Interviewer: The target is a HicB-like antitoxin from Rhodospirillales: MNASAYPVIVRPLPPEQGVGYVAEVPDLPGCTAGGATPADASTAALDAIAAWIENARRTGEPVPPPSERLREVTQ

The starting binder is a nanobody, numbered sequentially: QVQLQESGGGLVMTGGSLRLSCAVSGRTYSVQGVAWFRQAPGKEREFVSGMQAIFPSTYSADSVKDRFTISRDKTKNTVYLQMNSLKPEDTAVYYCAASVFFSPDIPRSEEEYNYWGQGTQVTVSS

Predicted starting complex, target first:
């Protein structure tokens, strides 16, 4: 399974949590990673995705496929 | 992959101090949190102190909170556990553990940690 095939949503952290960004993976519940920049968060998400998939295989849980449709929601 | 190597354990007298180091290598950019756990003989492994990698957030178990301090050196990819006022009940193998998932709280269950070191022995004598 290719980690880069999963859509990733990056957003800034709330100000009370400090300066940084968080990347969420909508297709994989609980798969999130943070970073100091949006690029750092996106890169860390790749390893989070790989770890999520490995955990699912180990426990026999199904691995959701990457969504082909990432919502390009209104700006 | 992330690799963790503990060091700094040893024999120390009651009331003494010791600093443990956890060298983090490999895909270090993926590390979201680091924690120290310990396991005394015949007991279950327990959480000692943890921190988030991205933010200055730390948490320590009540039994050690005024004596142990977790910190890190970002330039060396190294996490430390400063242990002061050591007691015989602190005798244990100390493990460093890393999570690749971000959590708004510092996880205290070992199931939340993906990578583990081999452990370093701390022995506190009377």
């Amino acid at each position: 399974m290719n980690a880069s095939a999963y859509p990733v949503i990056v957003r800034p952290l709330p100000p009370e949590q400090g300066v940084g960004y968080v990347a969420e993976v909508p297709d994989l519940p609980g798969c999130t990673a943070g970073g100091a920049t949006p690029a750092d968060a996106s890169t860390a998400a790749l390893d989070a995705i790989a770890a999520w998939i490995e955990n699912a295989r180990r426990t026999g849980e199904p691995v959701p496929p990457p969504s082909e449709r990432l919502r390009e929601v209104t700006q | 992959q992330v690799q963790l190597q503990e060091s700094g354990g040893g024999l120390v007298m009651t009331g003494g101090s010791l600093r443990l180091s956890c060298a983090v290598s490999g895909r270090t950019y993926s590390v979201q949190g680091v924690a120290w756990f310990r396991q005394a003989p015949g007991k279950e492994r327990e959480f000692v102190s943890g921190m988030q990698a991205i933010f200055p957030s730390t948490y320590s178990a009540d039994s050690v909170k005024d004596r142990f301090t977790i910190s890190r050196d970002k330039t060396k990819n190294t996490v430390y556990l400063q242990m002061n006022s050591l007691k015989p009940e602190d005798t244990a193998v100390y493990y460093c553990a890393a999570s690749v998932f971000f959590s708004p709280d510092i996880p205290r269950s070992e199931e939340e940690y993906n990578y583990w070191g081999q452990g370093t022995q701390v022995t506190v004598s009377s």

Designer: All structures and outcomes here come from computation, not from experiment.

Interviewer: How does Ile54Tyr/Phe101Leu/Pro107Ser affect the nanobody compared with the parent, the best design so far?

Designer: It probably underperforms, and no reliable pose emerges. In the parent, Phe101 in CDR3 rests on the target's Cys31, Ala48, Ala51 and Trp52, a largely nonpolar patch that leucine may fill less well. Ile54 in CDR2 lies against the target's Gly34, while Pro107 makes no lasting contact.

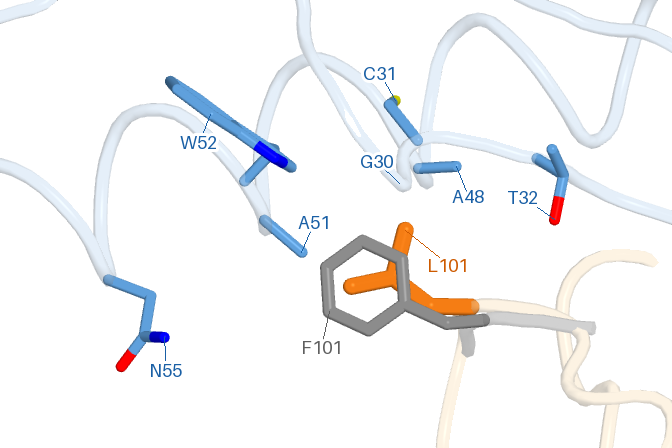
Phe101Leu is shown near the target's Cys31, Ala48, Ala51 and Trp52, with the old side chain gray, the new one orange and target residues blue. Each close-up shows one of several predicted models, with close polar atoms joined by dashes; the text counts only contacts that most of the models share.

Interviewer: Does Ser30His/Phe102Tyr/Asn114Asp make it attach better?

Designer: No, it is predicted to attach far less well, with no dependable pose. Ser30 in CDR1 hydrogen-bonds to the target's Asp47, which bulkier histidine may not manage. Phe102 in CDR3 touches the target's Leu13, Val22, Thr32 and Ala33 and pairs its backbone with Thr32. Asn114 only grazes the target's Asn55. Any of these changes could be responsible.

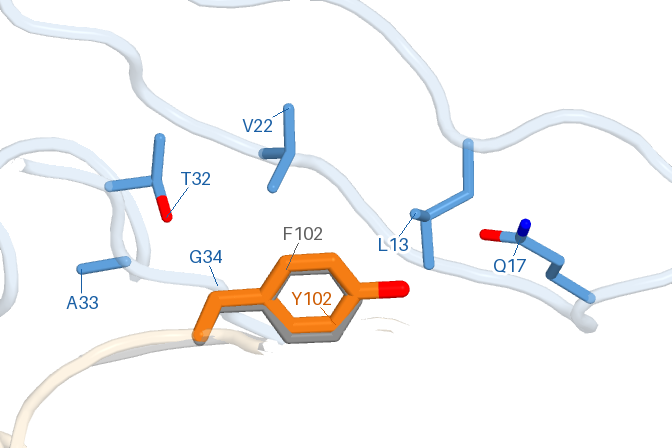
Phe102Tyr is overlaid on the parent's pose near the target's Leu13, Val22, Thr32 and Ala33.

Interviewer: Is the interaction likely to be reinforced by Ile54Val/Phe101Tyr?

Designer: No, it is likely undermined, and the binder's placement is uncertain. Valine offers less surface to the target's Gly34, and tyrosine brings a hydroxyl to the nonpolar patch around the target's Trp52. Burying a hydroxyl without a partner could be costly.

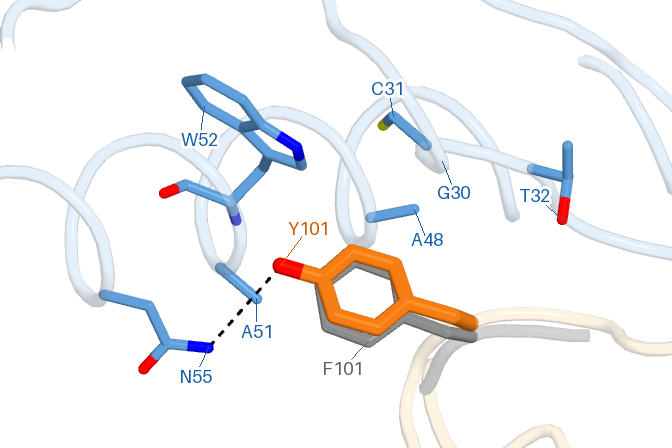
Phe101Tyr appears beside the target's Cys31, Ala48, Ala51 and Trp52.

Interviewer: True or false: Arg27Pro/Phe102Asn changes binding very little.

Designer: False; predicted binding deteriorates sharply, leaving no trustworthy pose. Arg27 in CDR1 forms a salt bridge with the target's Asp47, which proline cannot do. Asparagine also replaces the ring lying over the target's Thr32 and Ala33 with a small polar group. Both losses plausibly matter.

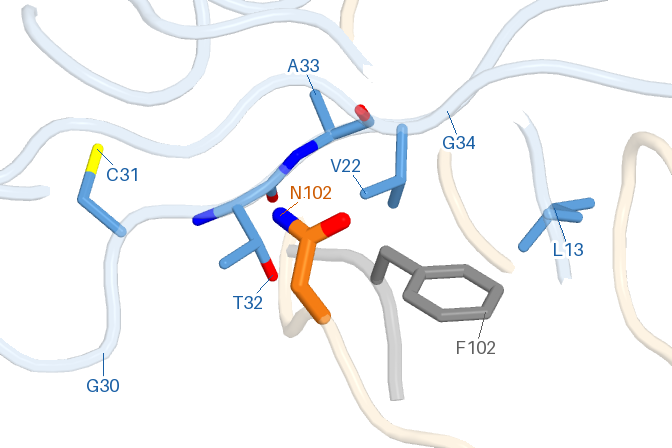
Phe102Asn is superimposed on the parent's pose by the target's Leu13, Val22, Thr32 and Ala33.

Interviewer: How does Tyr29His/Phe101Tyr compare with the parent?

Designer: It probably falls short, without a convincing pose. Tyr29 in CDR1 leans on the target's Thr43 and Asp47 and hydrogen-bonds to the latter, a reach histidine may lack. Tyrosine at binder position 101 has now lost with different partners, which casts suspicion on it without isolating it.

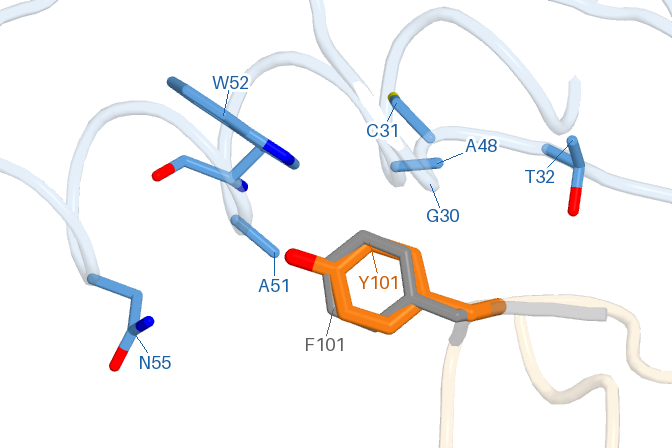
Phe101Tyr is drawn with the target's Cys31, Ala48, Ala51 and Trp52.

Interviewer: Would the binder attach better after Ile54Tyr/Phe101Thr/Pro104Arg?

Designer: No, weaker attachment is expected, and its position is unresolved. Threonine is small and polar, so it would probably leave much of the target's Ala48, Ala51 and Trp52 uncovered. Tyrosine adds bulk by the target's Gly34. Pro104 has no stable contact, though replacing it could loosen CDR3.

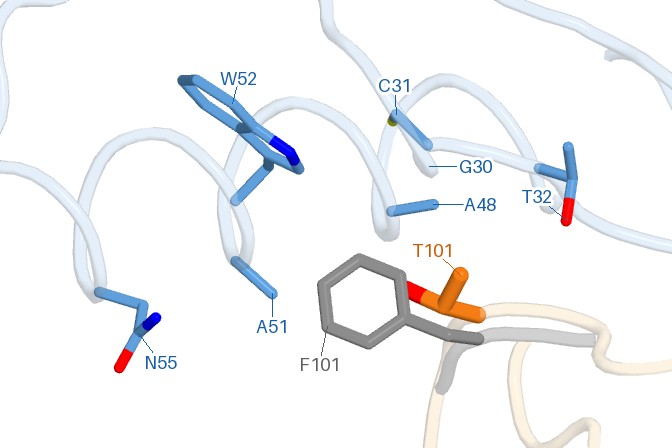
Phe101Thr is seen near the target's Ala48, Ala51 and Trp52.

Interviewer: Is Ile54Tyr/Phe101Leu likely to strengthen the interaction?

Designer: No, it likely weakens it, again with no reliable pose. This is the first trial without Pro107Ser, so that change is not needed for the loss. I cannot tell whether the trouble is tyrosine against the target's Gly34, leucine against its Trp52, or both.

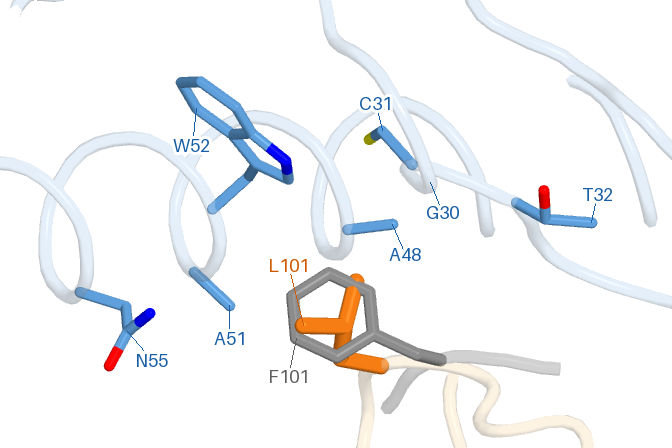
Phe101Leu is displayed among the target's Cys31, Ala48, Ala51 and Trp52.

Interviewer: True or false: Tyr29Arg/Gln32Leu makes little difference.

Designer: False; modelled binding gets much worse, and no clear pose remains. The binder's Gln32, in CDR1, lies along the target's Ala33 and Gly34 and hydrogen-bonds to the Gly34 backbone. Leucine's side chain cannot make that bond. Arginine might seem suited to the target's acidic Asp47, but any benefit fails to rescue the pair.

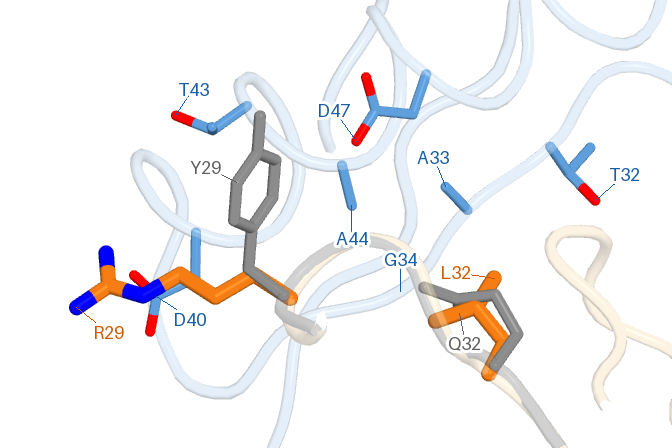
Gln32Leu and Tyr29Arg are placed on the parent's pose near the target's Ala33, Gly34, Thr43 and Asp47.

Interviewer: How does Phe101Ile/Phe102Tyr measure up?

Designer: It probably outperforms the parent by a wide margin, and becomes the new parent. Ile101 keeps the target's Ala48, Ala51 and Trp52 but leaves Cys31. Tyr102 retains the backbone bonding and packing at the target's Thr32 and Ala33, while losing Leu13 and Val22. The binder's Tyr29 also loses its hydrogen bond to the target's Asp47. Contacts alone don't explain the gain. Branched isoleucine may fit the target's helix better, but neither change is tested alone.

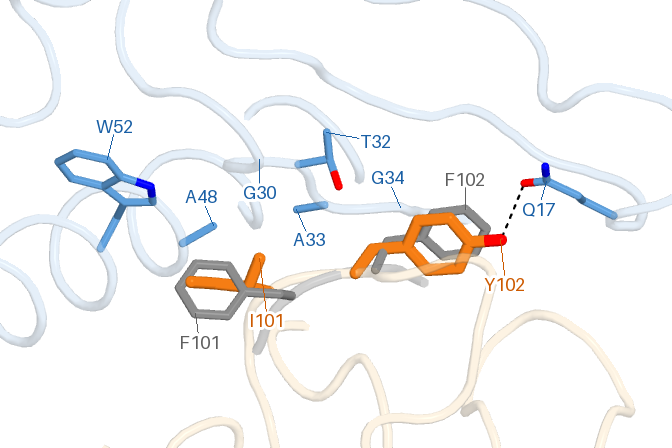
Phe101Ile and Phe102Tyr are shown with the target's Thr32, Ala33, Ala48 and Trp52.

Interviewer: Does it attach better with Gln32Tyr/Phe55Leu/Tyr102Phe?

Designer: No, the prediction is far weaker attachment, with no settled pose. Phe55 in CDR2 now rests on the target's Gln17, and leucine would alter that fit. Phenylalanine at 102 can still make the backbone bonds. I suspect the loss of the binder's Gln32, since another large setback also removed this partner for the target's Gly34 backbone.

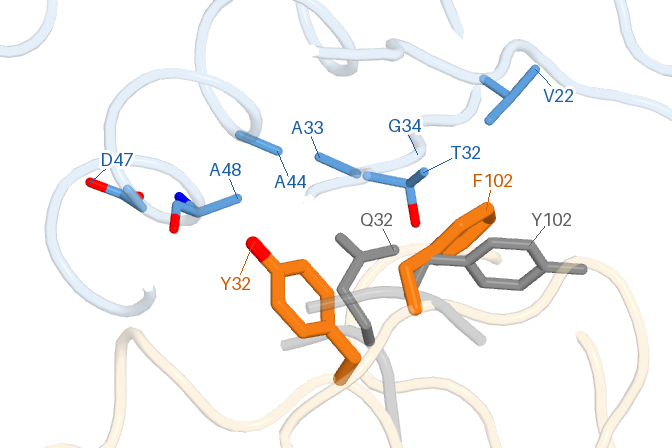
Tyr102Phe and Gln32Tyr appear near the target's Thr32, Ala33 and Gly34.

Interviewer: Is the interaction likely to be reinforced by Ile54His/Val100Arg?

Designer: No, it is likely undermined, and the binder takes a different pose. Ile54 lay on the target's Gly34 and Gly35, whereas His54 meets its Ala33, Ala44, Asp47 and Ala48, hydrogen-bonding to Asp47. Val100 in CDR3 brushed the target, but Arg100 finds no consistent contact. A new hydrogen bond need not mean a better interface.

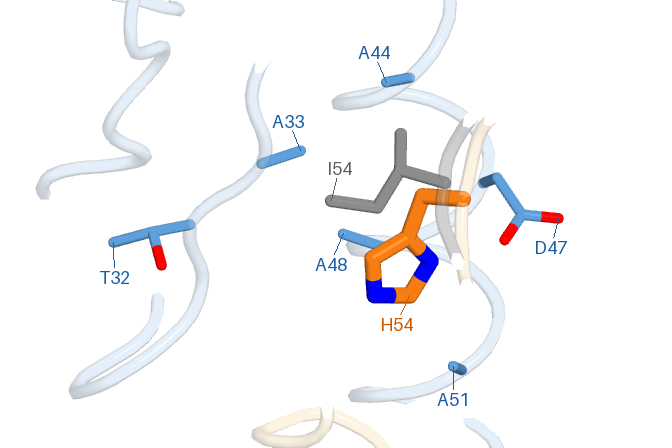
Ile54His is shown by the target's Ala33, Ala44, Asp47 and Ala48, with the old binder laid onto the new pose.

Interviewer: True or false: Ala53Pro/Ile54Leu/Phe55Ile leaves binding much the same.

Designer: False; predicted binding improves, and this becomes the parent. Leu54 keeps the target's Gly34 and Gly35 and reaches its Leu13. Ile55 keeps the target's Gln17 and also reaches Leu13. That added nonpolar packing is a plausible cause. Pro53, like the alanine before it, makes no steady contact, though it might stiffen CDR2.

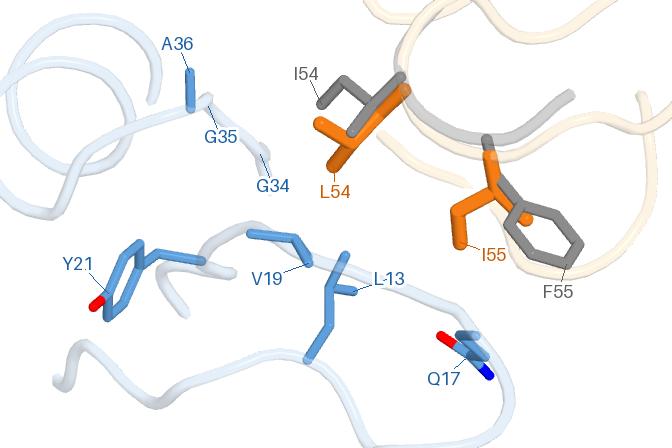
Ile54Leu and Phe55Ile are drawn beside the target's Leu13, Gln17, Gly34 and Gly35.

Interviewer: How does Arg27Leu/Ile101Val/Tyr102Gly compare?

Designer: It probably does much worse, and yields no credible pose. Leucine cannot form the salt bridge to the target's Asp47, and valine offers less to its Trp52. Glycine removes the ring over the target's Thr32 and Ala33, and its flexibility may unsettle the backbone pairing there. The blame cannot be divided.

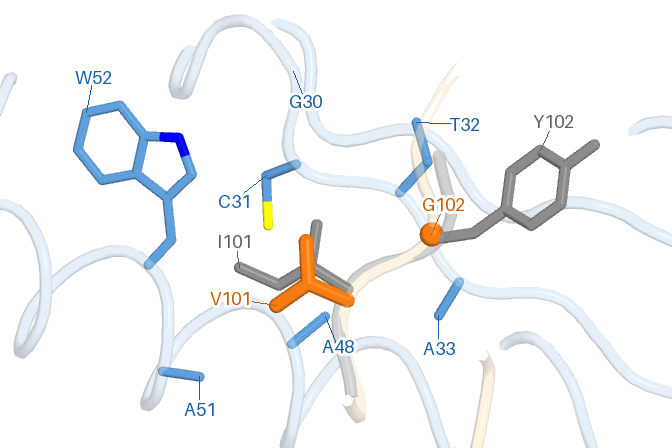
Ile101Val and Tyr102Gly are overlaid on the parent's pose near the target's Thr32, Ala33, Ala48 and Trp52.

Interviewer: Would Leu54Phe/Tyr102Phe help it attach?

Designer: No, it is expected to attach less well. Phe102 preserves the bonding and packing at the target's Thr32 and Ala33, and adds Val22. Phe54 stays on the target's Gly34 and Gly35 but loses Leu13. That makes the ring at 54 the likelier cause, though it is not isolated.

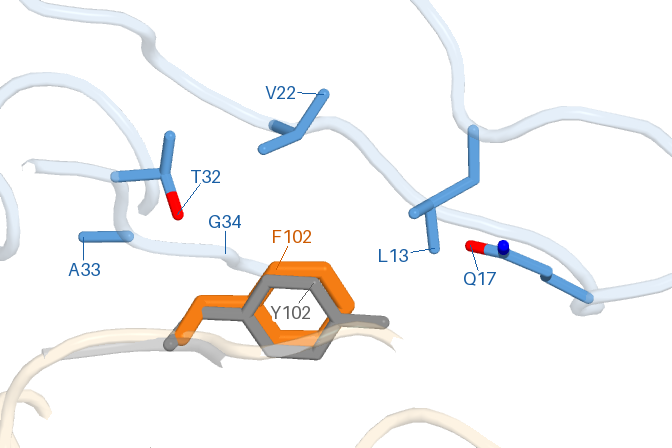
Tyr102Phe is seen with the target's Val22, Thr32 and Ala33.

Interviewer: Is Tyr102Arg/Glu111Asp likely to strengthen the interaction?

Designer: No, it likely weakens it greatly, with no well-defined pose. Arginine puts a flexible, charged chain where a ring covered the target's Thr32 and Ala33. Glu111 in CDR3 only skims the target's Asn55 and Arg58, so shortening it seems the smaller disturbance.

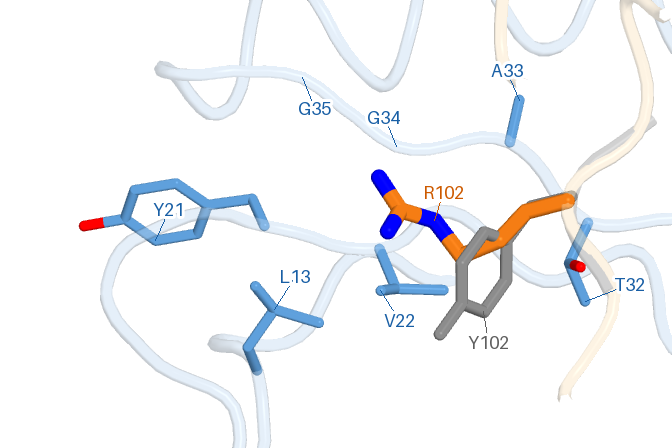
Tyr102Arg is superimposed on the parent's pose by the target's Val22, Thr32 and Ala33.

Interviewer: True or false: Tyr29Thr/Tyr102Phe has little effect on binding.

Designer: False; computed binding improves, and both changes are kept. Tyr29 rested on the target's Thr43 and Ala44, while Thr29 only grazes its Gly34, Asp40 and Ala44. Phe102 holds the same contacts with the target's Thr32 and Ala33 as tyrosine, so the hydroxyl appears dispensable. The contacts leave the gain unexplained, although a smaller residue at 29 might let CDR1 settle more easily.

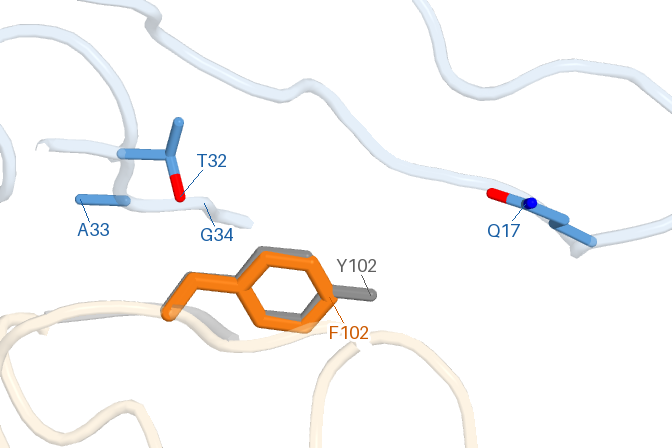
Tyr102Phe is displayed near the target's Gln17, Thr32, Ala33 and Gly34.

Interviewer: Which design is best overall?

Designer: The one carrying Tyr29Thr/Ala53Pro/Ile54Leu/Phe55Ile/Phe101Ile, with position 102 back at phenylalanine. It is predicted to bind far better than the start, and its modelled interface is confident.

Its sequence is: QVQLQESGGGLVMTGGSLRLSCAVSGRTTSVQGVAWFRQAPGKEREFVSGMQPLIPSTYSADSVKDRFTISRDKTKNTVYLQMNSLKPEDTAVYYCAASVIFSPDIPRSEEEYNYWGQGTQVTVSS

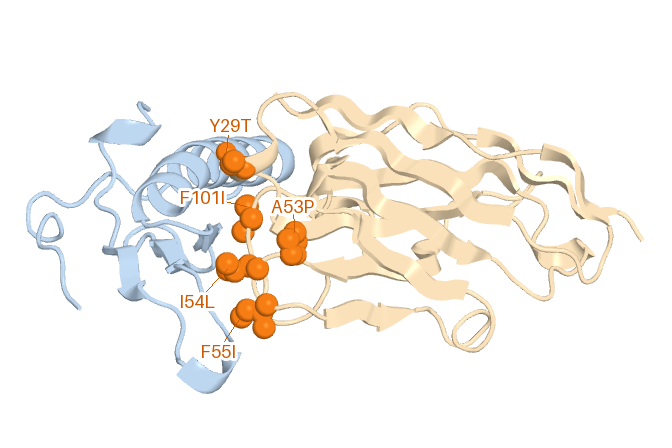
The whole final complex shows the target in pale blue and the binder in pale orange, with side chains that differ from the start as orange spheres.

Interviewer: What does this target want from a binder?

Designer: The predictions favor an aromatic ring at binder position 102, lying over the target's Thr32 and Ala33 with its backbone bonded to Thr32. Both phenylalanine and tyrosine appear in improved designs. At 101 they favor isoleucine against the target's Ala48, Ala51 and Trp52, and at 54 and 55, leucine and isoleucine reaching the target's Leu13. In CDR1 they favor keeping Arg27 and Ser30 for the target's Asp47, and Gln32 for its Gly34 backbone. Position 29 can be small.

They argue against replacing those polar anchors, against rings at 54, against leucine, valine, threonine or tyrosine at 101, and against asparagine, glycine or arginine at 102. Every trial combined changes, so these preferences are inferred from groups and are not established for any single residue.